An exposed phenylalanine, set in a helix beside a hydrophobic patch and a cluster of aspartates, marks the site where a nanobody is modelled against a nucleotidyltransferase. All structures and binding outcomes here come from computation, not experiment. Numbering is sequential along each chain, not by an antibody scheme.

Target sequence: MKLSKEDIQKIKTVLELSPVDKAYIFGSYARGDADMDSDIDILLELDYSQHIGLAFVKIKNDLEDILKKPVDLLTEKSISKHISSFIKSDKKLIYER

Starting nanobody: DVQLVESGGGLVQPGGSLRLSCAYSGSTFGIRFVDWYRQAPGKERELVAGILRRLRRQADSTNYADSVKGRFTISRDSAKNTVYLQMNSLKPEDTAVYYCNATREINGYVYEYWGQGTQVTVSS

Computed backbone of the complex, before any changes:
């Protein structure tokens, strides 16, 4: 199972209103082997030049509402120090401001 | 804030086994990555193994340096706030101080924590 073009457009619609520079999917949805119990794994590059505040939490909630599935959000900042990180090999760009 | 305490190091013969523990306490909400690093004398600190806590019913994601694949296993016990590194088939080149590292992510902001390290010595 993978994300439809409609799902990707829903994600873009949420992210356009948010302090996000880029977004990627990773994990089972990026590989195309997701099942009904899989979370949608999303990696964000946040625009820290803006005030983030609770925007990260709002993005998660808005994505879960529009996609009707659990979403696992991480930031590029959280993974950047893990040079051999498995996330870097799987990720696929889905949004760029 | 977050404190990390490593334990389980010691002296072992080649081919032996040790299990390292990294217990974390304090403000542990939002800890997503726990990694083991090691530093041998005169060398740079290097990543050994890492574990990403997955949400809900998904299994945790793990990663290993090529030099330890098949010999080391990282695991997490959520009930004890502890991450383990099972080290089997130990070699003299595994001799190092092993450090636990945790990455906490709260509201898109990232915080990093290090333990003080535990010595592992592999010699005949």
């Amino acid at each position: 199972m993978k994300l439809s073009k409609e799902d990707i457009q829903k994600i873009k619609t949420v992210l356009e209103l948010s302090p996000v520079d880029k977004a990627y999917i990773f994990g089972s949805y990026a590989r195309g082997d997701a099942d009904m119990d899989s979370d949608i794994d999303i990696l964000l590059e946040l625009d820290y030049s803006q005030h983030i505040g609770l925007a990260f939490v709002k993005i998660k909630n808005d994505l879960e509402d529009i996609l009707k599935k659990p979403v696992d959000l991480l930031t590029e900042k959280s993974i950047s120090k893990h040079i051999s990180s498995f996330i870097k090999s799987d990720k696929k760009l889905i949004y760029e401001r | 804030d977050v404190q990390l305490v490593e334990s389980g190091g010691g002296l072992v013969q080649p081919g032996g086994s040790l299990r390292l523990s990294c217990a974390y306490s304090g403000s542990t909400f939002g800890i997503r990555f726990v990694d083991w690093y090691r530093q041998a004398p005169g060398k740079e600190r290097e990543l050994v193994a890492g574990i990403l806590r997955r949400l809900r019913r998904q299994a945790d994601s793990t990663n290993y340096a090529d030099s330890v694949k098949g010999r080391f296993t990282i695991s997490r016990d959520s009930a004890k706030n502890t991450v383990y590194l099972q080290m089997n088939s130990l070699k003299p080149e595994d001799t190092a101080v092993y450090y636990c590292n945790a990455t906490r992510e709260i509201n898109g902001y990232v915080y990093e924590y290090w333990g003080q390290g535990t010595q592992v010595t592999v010699s005949s």

Every edit is made to the binder's running best, initially the starting sequence.

The first candidate combines L52F, R54W and L55Q in CDR2 with N107Y in CDR3. L52 contacts target L74 and F86, R54 pairs with target D41, L55 meets target D72, and N107 only grazes the helix around target V57. Predicted binding surpasses that of the running best, and all four edits are carried forward. F52 and Q55 keep the same partners, W54 lies against target F26, G27, D41 and F86, and Y107 reaches target V57. Burying more hydrophobic surface probably outweighs the lost salt bridge.

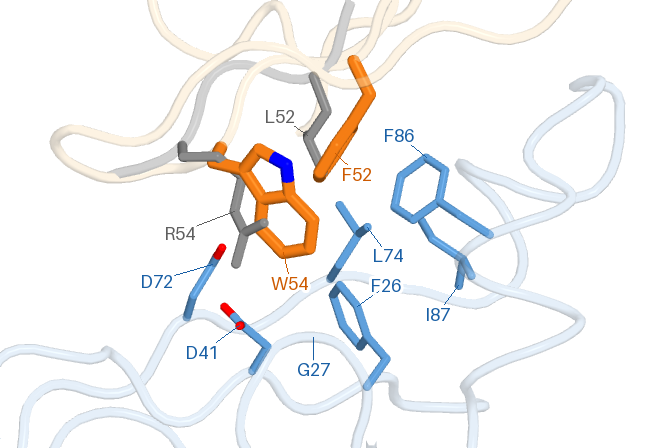
R54W and L52F near target F26, D41, L74 and F86, with old side chains gray, new ones orange and target residues blue. Here and below, any dashes link polar atoms that lie close in one sampled model; only those that persist from model to model count as bonds in the text.

R32G and F33V alter CDR1, where R32 forms a salt bridge with target D72 and F33 rests against target S78, I79 and H82. As a result, much of the predicted affinity is lost. No reliable complex emerges, plausibly because a charge pair and an aromatic contact vanish together.

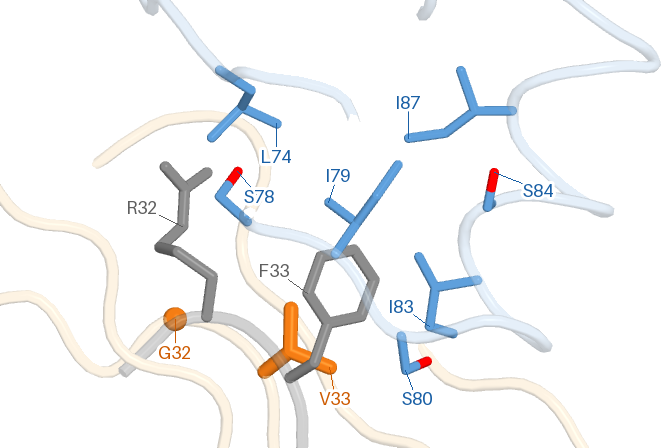
F33V and R32G near target L74, S78 and I79.

F52W and V110F enlarge the residues that contact target L74 and F86, and target K77 and S78, respectively. Engineered into the running best, they greatly loosen modelled binding. The binder's placement becomes uncertain, and either larger ring could be crowding the interface.

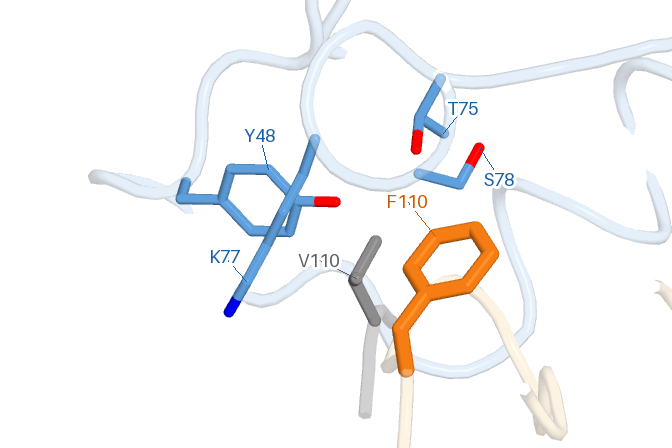
V110F near target Y48, T75, K77 and S78.

The next candidate pairs F52W, again facing target L74 and F86, with N101I at a CDR3 position lacking a steady contact. Adding them should make binding much weaker. The model again finds no dependable pose. The shared tryptophan may be too bulky, although it is never tested alone.

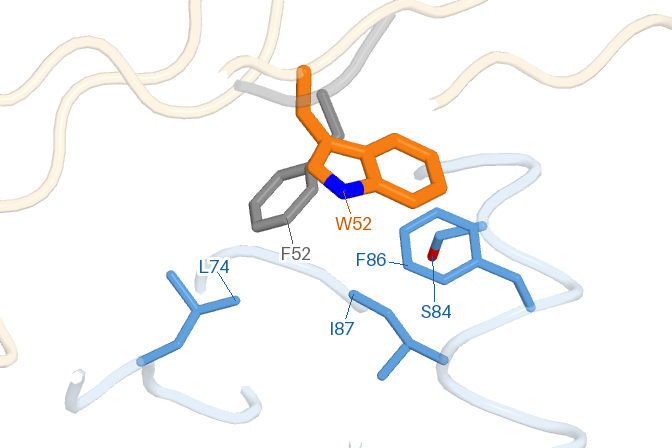
F52W, overlaid on the earlier design's pose, near target L74, F86 and I87.

F33H and Q55N replace the ring against target S78, I79 and H82 and shorten the side chain at target D72. The short version: likely much worse binding. No trustworthy pose results. Histidine may be too polar for this spot, or asparagine too short.

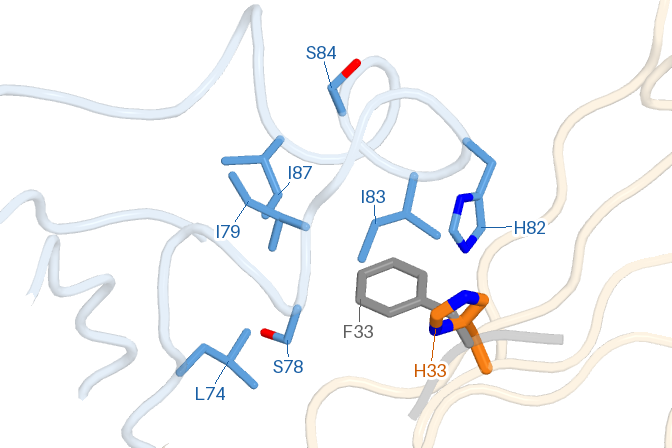
F33H near target S78, I79 and H82.

F33L changes the same ring, while Y107F removes the hydroxyl from the tyrosine touching target V57. Predicted binding falls far behind that of the running best, without a well-defined complex. Leucine is hydrophobic too, so shape may matter at 33, though Y107F could contribute.

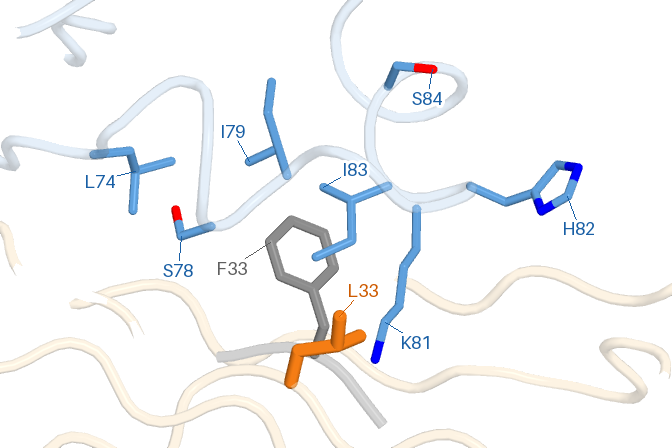
F33L near target S78, I79 and H82.

V34M in CDR1 and Q58R in CDR2 change residues with no steady target contact in the running best. With these edits, predicted affinity is gained, and both are carried forward. M34 still makes no steady contact, whereas R58 forms salt bridges with target D39 and D41. Charge complementarity is the likelier explanation, even as framework N63 loses contact with target I83 and S85.

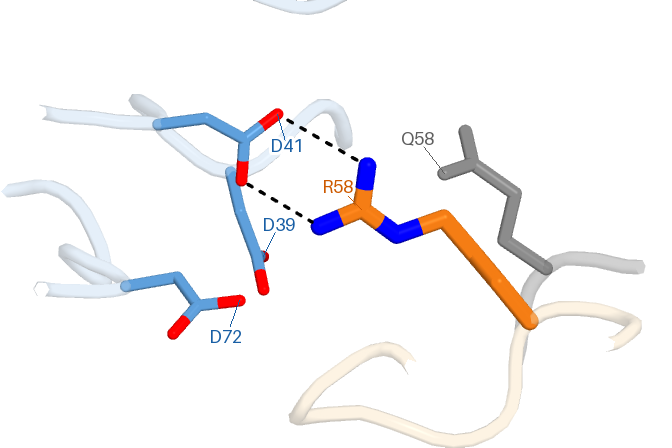
Q58R near target D39, D41 and D72.

R32D, E105Q, Y107W and Y109S come together. R32 contacts target D72 and L74, and in CDR3, E105 hydrogen-bonds to target T75, Y107 covers target G53 and V57, and Y109 meets target Y48 and I52. Built into the running best, they sharply loosen predicted binding and leave the pose unresolved. An aspartate facing target D72 probably repels it, and serine cannot replace a ring's surface.

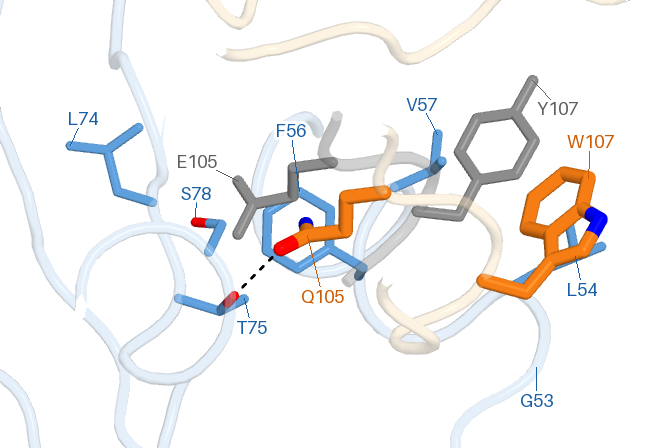
E105Q and Y107W near target G53, V57, L74 and T75.

F33I and F52I replace the rings contacting target L74, S78, I79 and H82, and target L74 and F86, respectively. Adding them should weaken binding greatly. Isoleucine at 33 retains only target I79 and H82. Isoleucine at 52 keeps its partners, but neighboring W54 loses target D41 and F86. Branched side chains seem to fill this surface less well than flat rings.

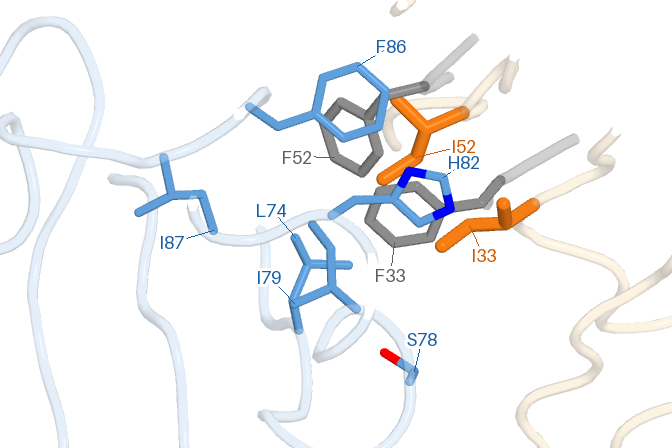
F33I and F52I near target L74, I79, H82 and F86.

W54R, Q55L, R58Q and Y107R are combined next. W54 covers target F26, D41 and F86, Q55 makes a backbone hydrogen bond with target D72, R58 pairs with target D39 and D41, and Y107 touches target G53 and V57. In short, binding is likely far worse. R54 pairs with target D41, L55 loses the hydrogen bond, Q58 only brushes target D39, and R107 keeps only target V57. The new salt bridge apparently cannot offset these losses.

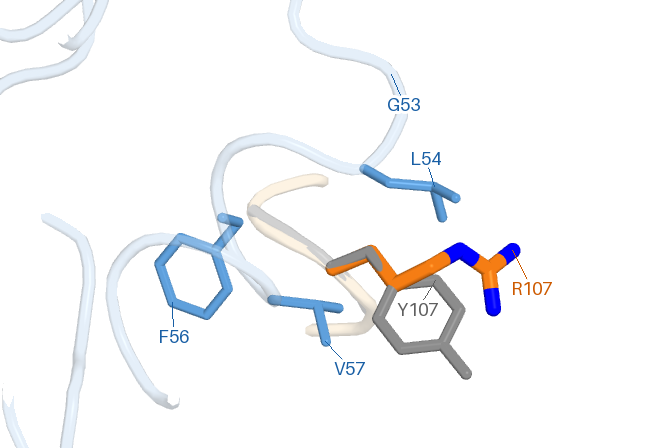
Y107R near target G53, F56 and V57.

F52L, W54R, Q55L and Y107N restore starting residues at positions now contacting target L74 and F86, F26 and D41, D72, and G53 and V57, respectively. Computed binding trails that of the running best. R54 pairs with target D41 and D72 but leaves target F26 and F86, and N107 scarcely reaches the target. This again suggests that aromatic coverage is worth more here than added charge pairs.

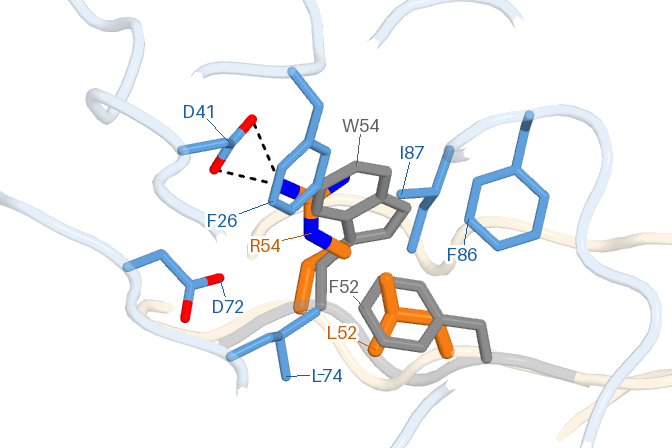
W54R and F52L near target F26, D41, D72 and F86.

R32T and E105G remove the salt bridge to target D72 and the side chain that hydrogen-bonds to target T75. As a result, predicted affinity drops steeply. No credible pose remains, perhaps because both loops lose a polar anchor.

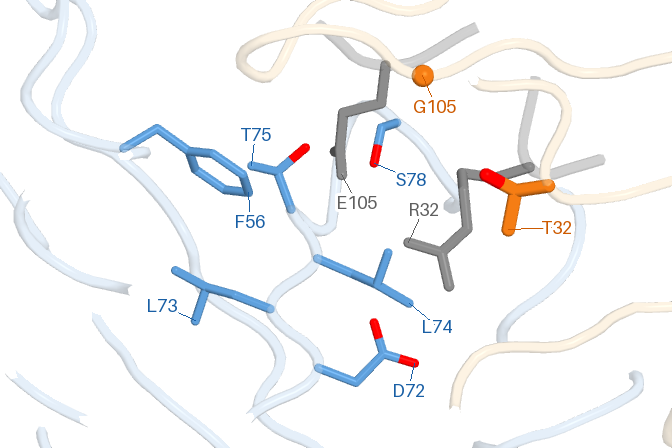
E105G and R32T near target D72, L74 and T75.

R53L changes a CDR2 residue without a steady contact, and E105Q neutralizes the glutamate against target L74 and T75. Engineered into the running best, the pair tightens modelled binding and is carried forward. L53 makes no steady contact, but Q105 keeps the glutamate's partners and adds hydrogen bonds to target S78 and the target L73 backbone. F52 also reaches target F26. An amide can donate as well as accept hydrogen bonds, which may explain the gain and suggests that other edits drove the earlier loss involving E105Q.

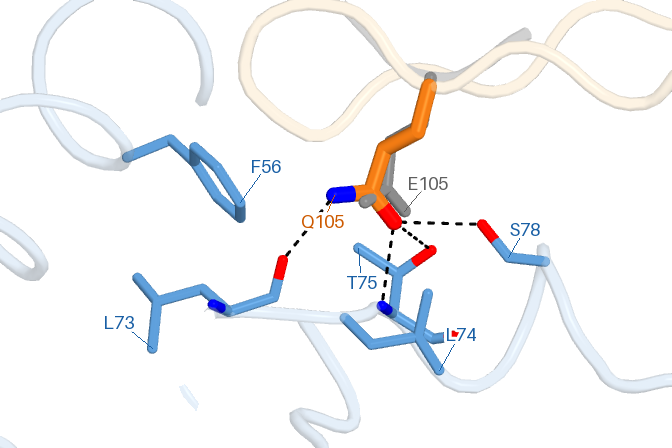
E105Q near target L73, L74, T75 and S78.

Y107M and Y109W replace the tyrosines against target G53 and V57, and target Y48 and I52. Adding them should make binding weaker. M107 keeps its partners and adds target L54, while W109 stays in contact but loses the hydrogen bond to the target I52 backbone. The missing hydroxyl at 109 is one plausible cause.

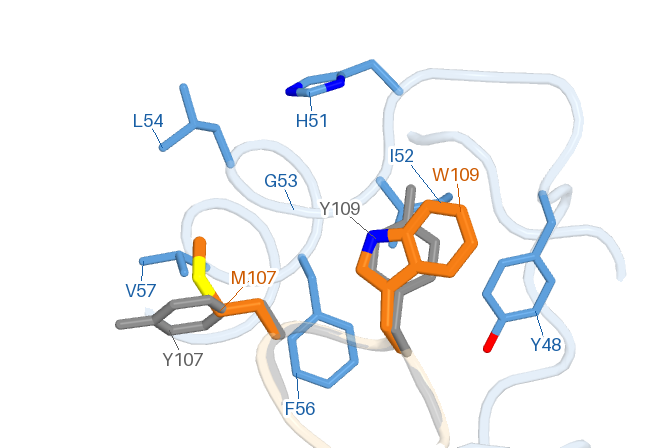
Y107M and Y109W near target Y48, I52, G53 and V57.

F33W enlarges the ring against target S78, I79 and H82, and Y109L shrinks the residue at target Y48 and I52. The short version: likely much worse binding. W33 retains only target H82, and L109 hardly touches target Y48. Both positions appear to need a particular shape as well as hydrophobicity.

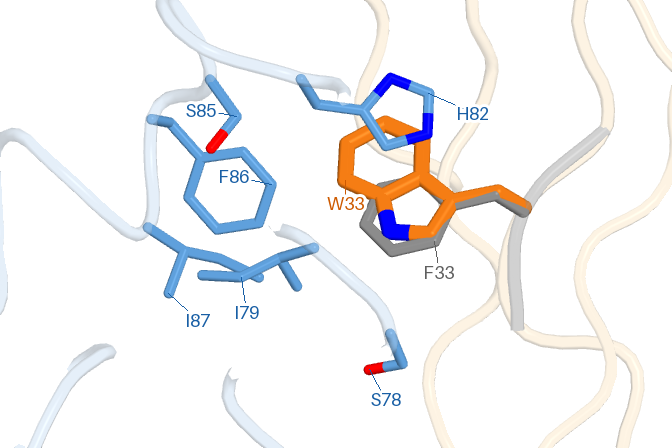
F33W near target S78, I79 and H82.

R32T and D35N alter the CDR1 residues that pair with target D72 and hydrogen-bond to target H82. Predicted binding trails that of the running best by a wide margin. T32 keeps target L74 without the salt bridge, and N35 has no steady contact. Either charge, or both, may help seat this loop.

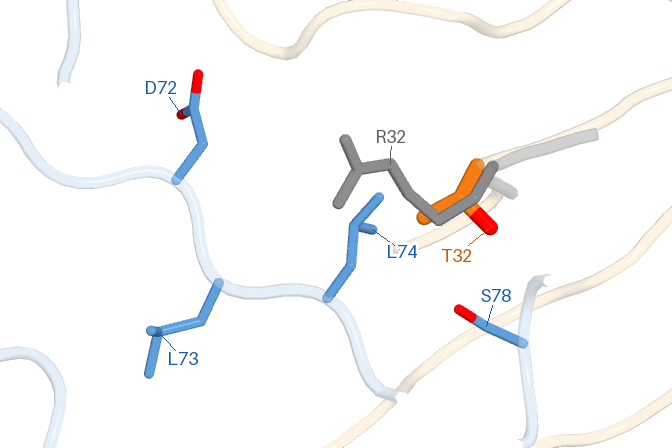
R32T near target D72 and L74.

F52L and W54H shrink the rings that together cover target F26, D41, L74, F86 and I87. With them, much predicted affinity is lost. L52 keeps only target L74 and F86, H54 merely skims target D72, and nearby Q55, R56 and R58 also lose contacts. The large rings probably support the whole CDR2 arrangement.

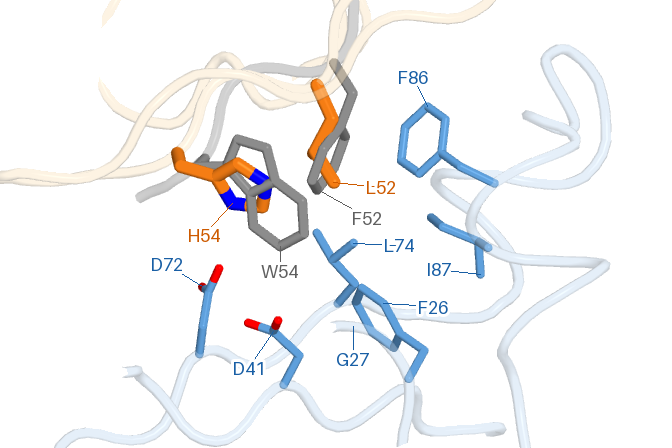
F52L and W54H near target F26, L74, F86 and I87.

The overall best carries V34M, L52F, R53L, R54W, L55Q, Q58R, E105Q and N107Y. It has a confidently modelled interface and is predicted to bind far better than the start.

Final nanobody: DVQLVESGGGLVQPGGSLRLSCAYSGSTFGIRFMDWYRQAPGKERELVAGIFLWQRRRADSTNYADSVKGRFTISRDSAKNTVYLQMNSLKPEDTAVYYCNATRQIYGYVYEYWGQGTQVTVSS

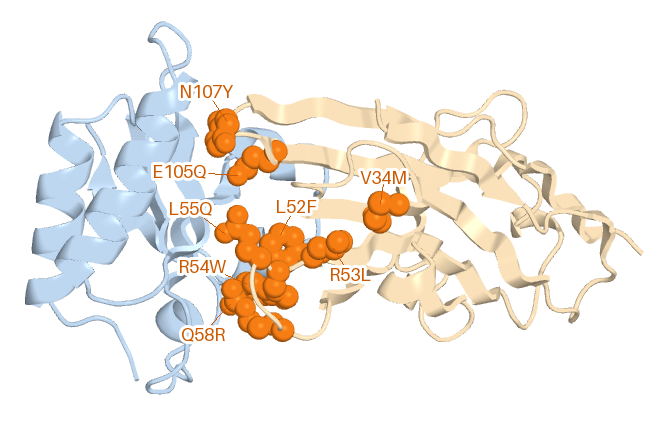
The final complex, with the target pale blue, the binder pale orange and side chains that differ from the start as orange spheres.

Although no edit is tested alone, the predictions favor aromatic coverage bordered by matched polar groups. On the binder, F52 and W54 cover the hydrophobic patch around target F26, L74 and F86, while F33 fits against target S78, I79 and H82, with D35 also bonding to that histidine. Arginines at 32, 56 and 58 complement target D39, D41 and D72. In CDR3, a neutral amide at 105 suits the target backbone at L73 and T75, and tyrosines at 107 and 109 suit target V57, Y48 and I52. The predictions disfavor removing the positive charge at 32, replacing F33, using either tryptophan or an aliphatic residue at 52, and giving up W54 or Y109.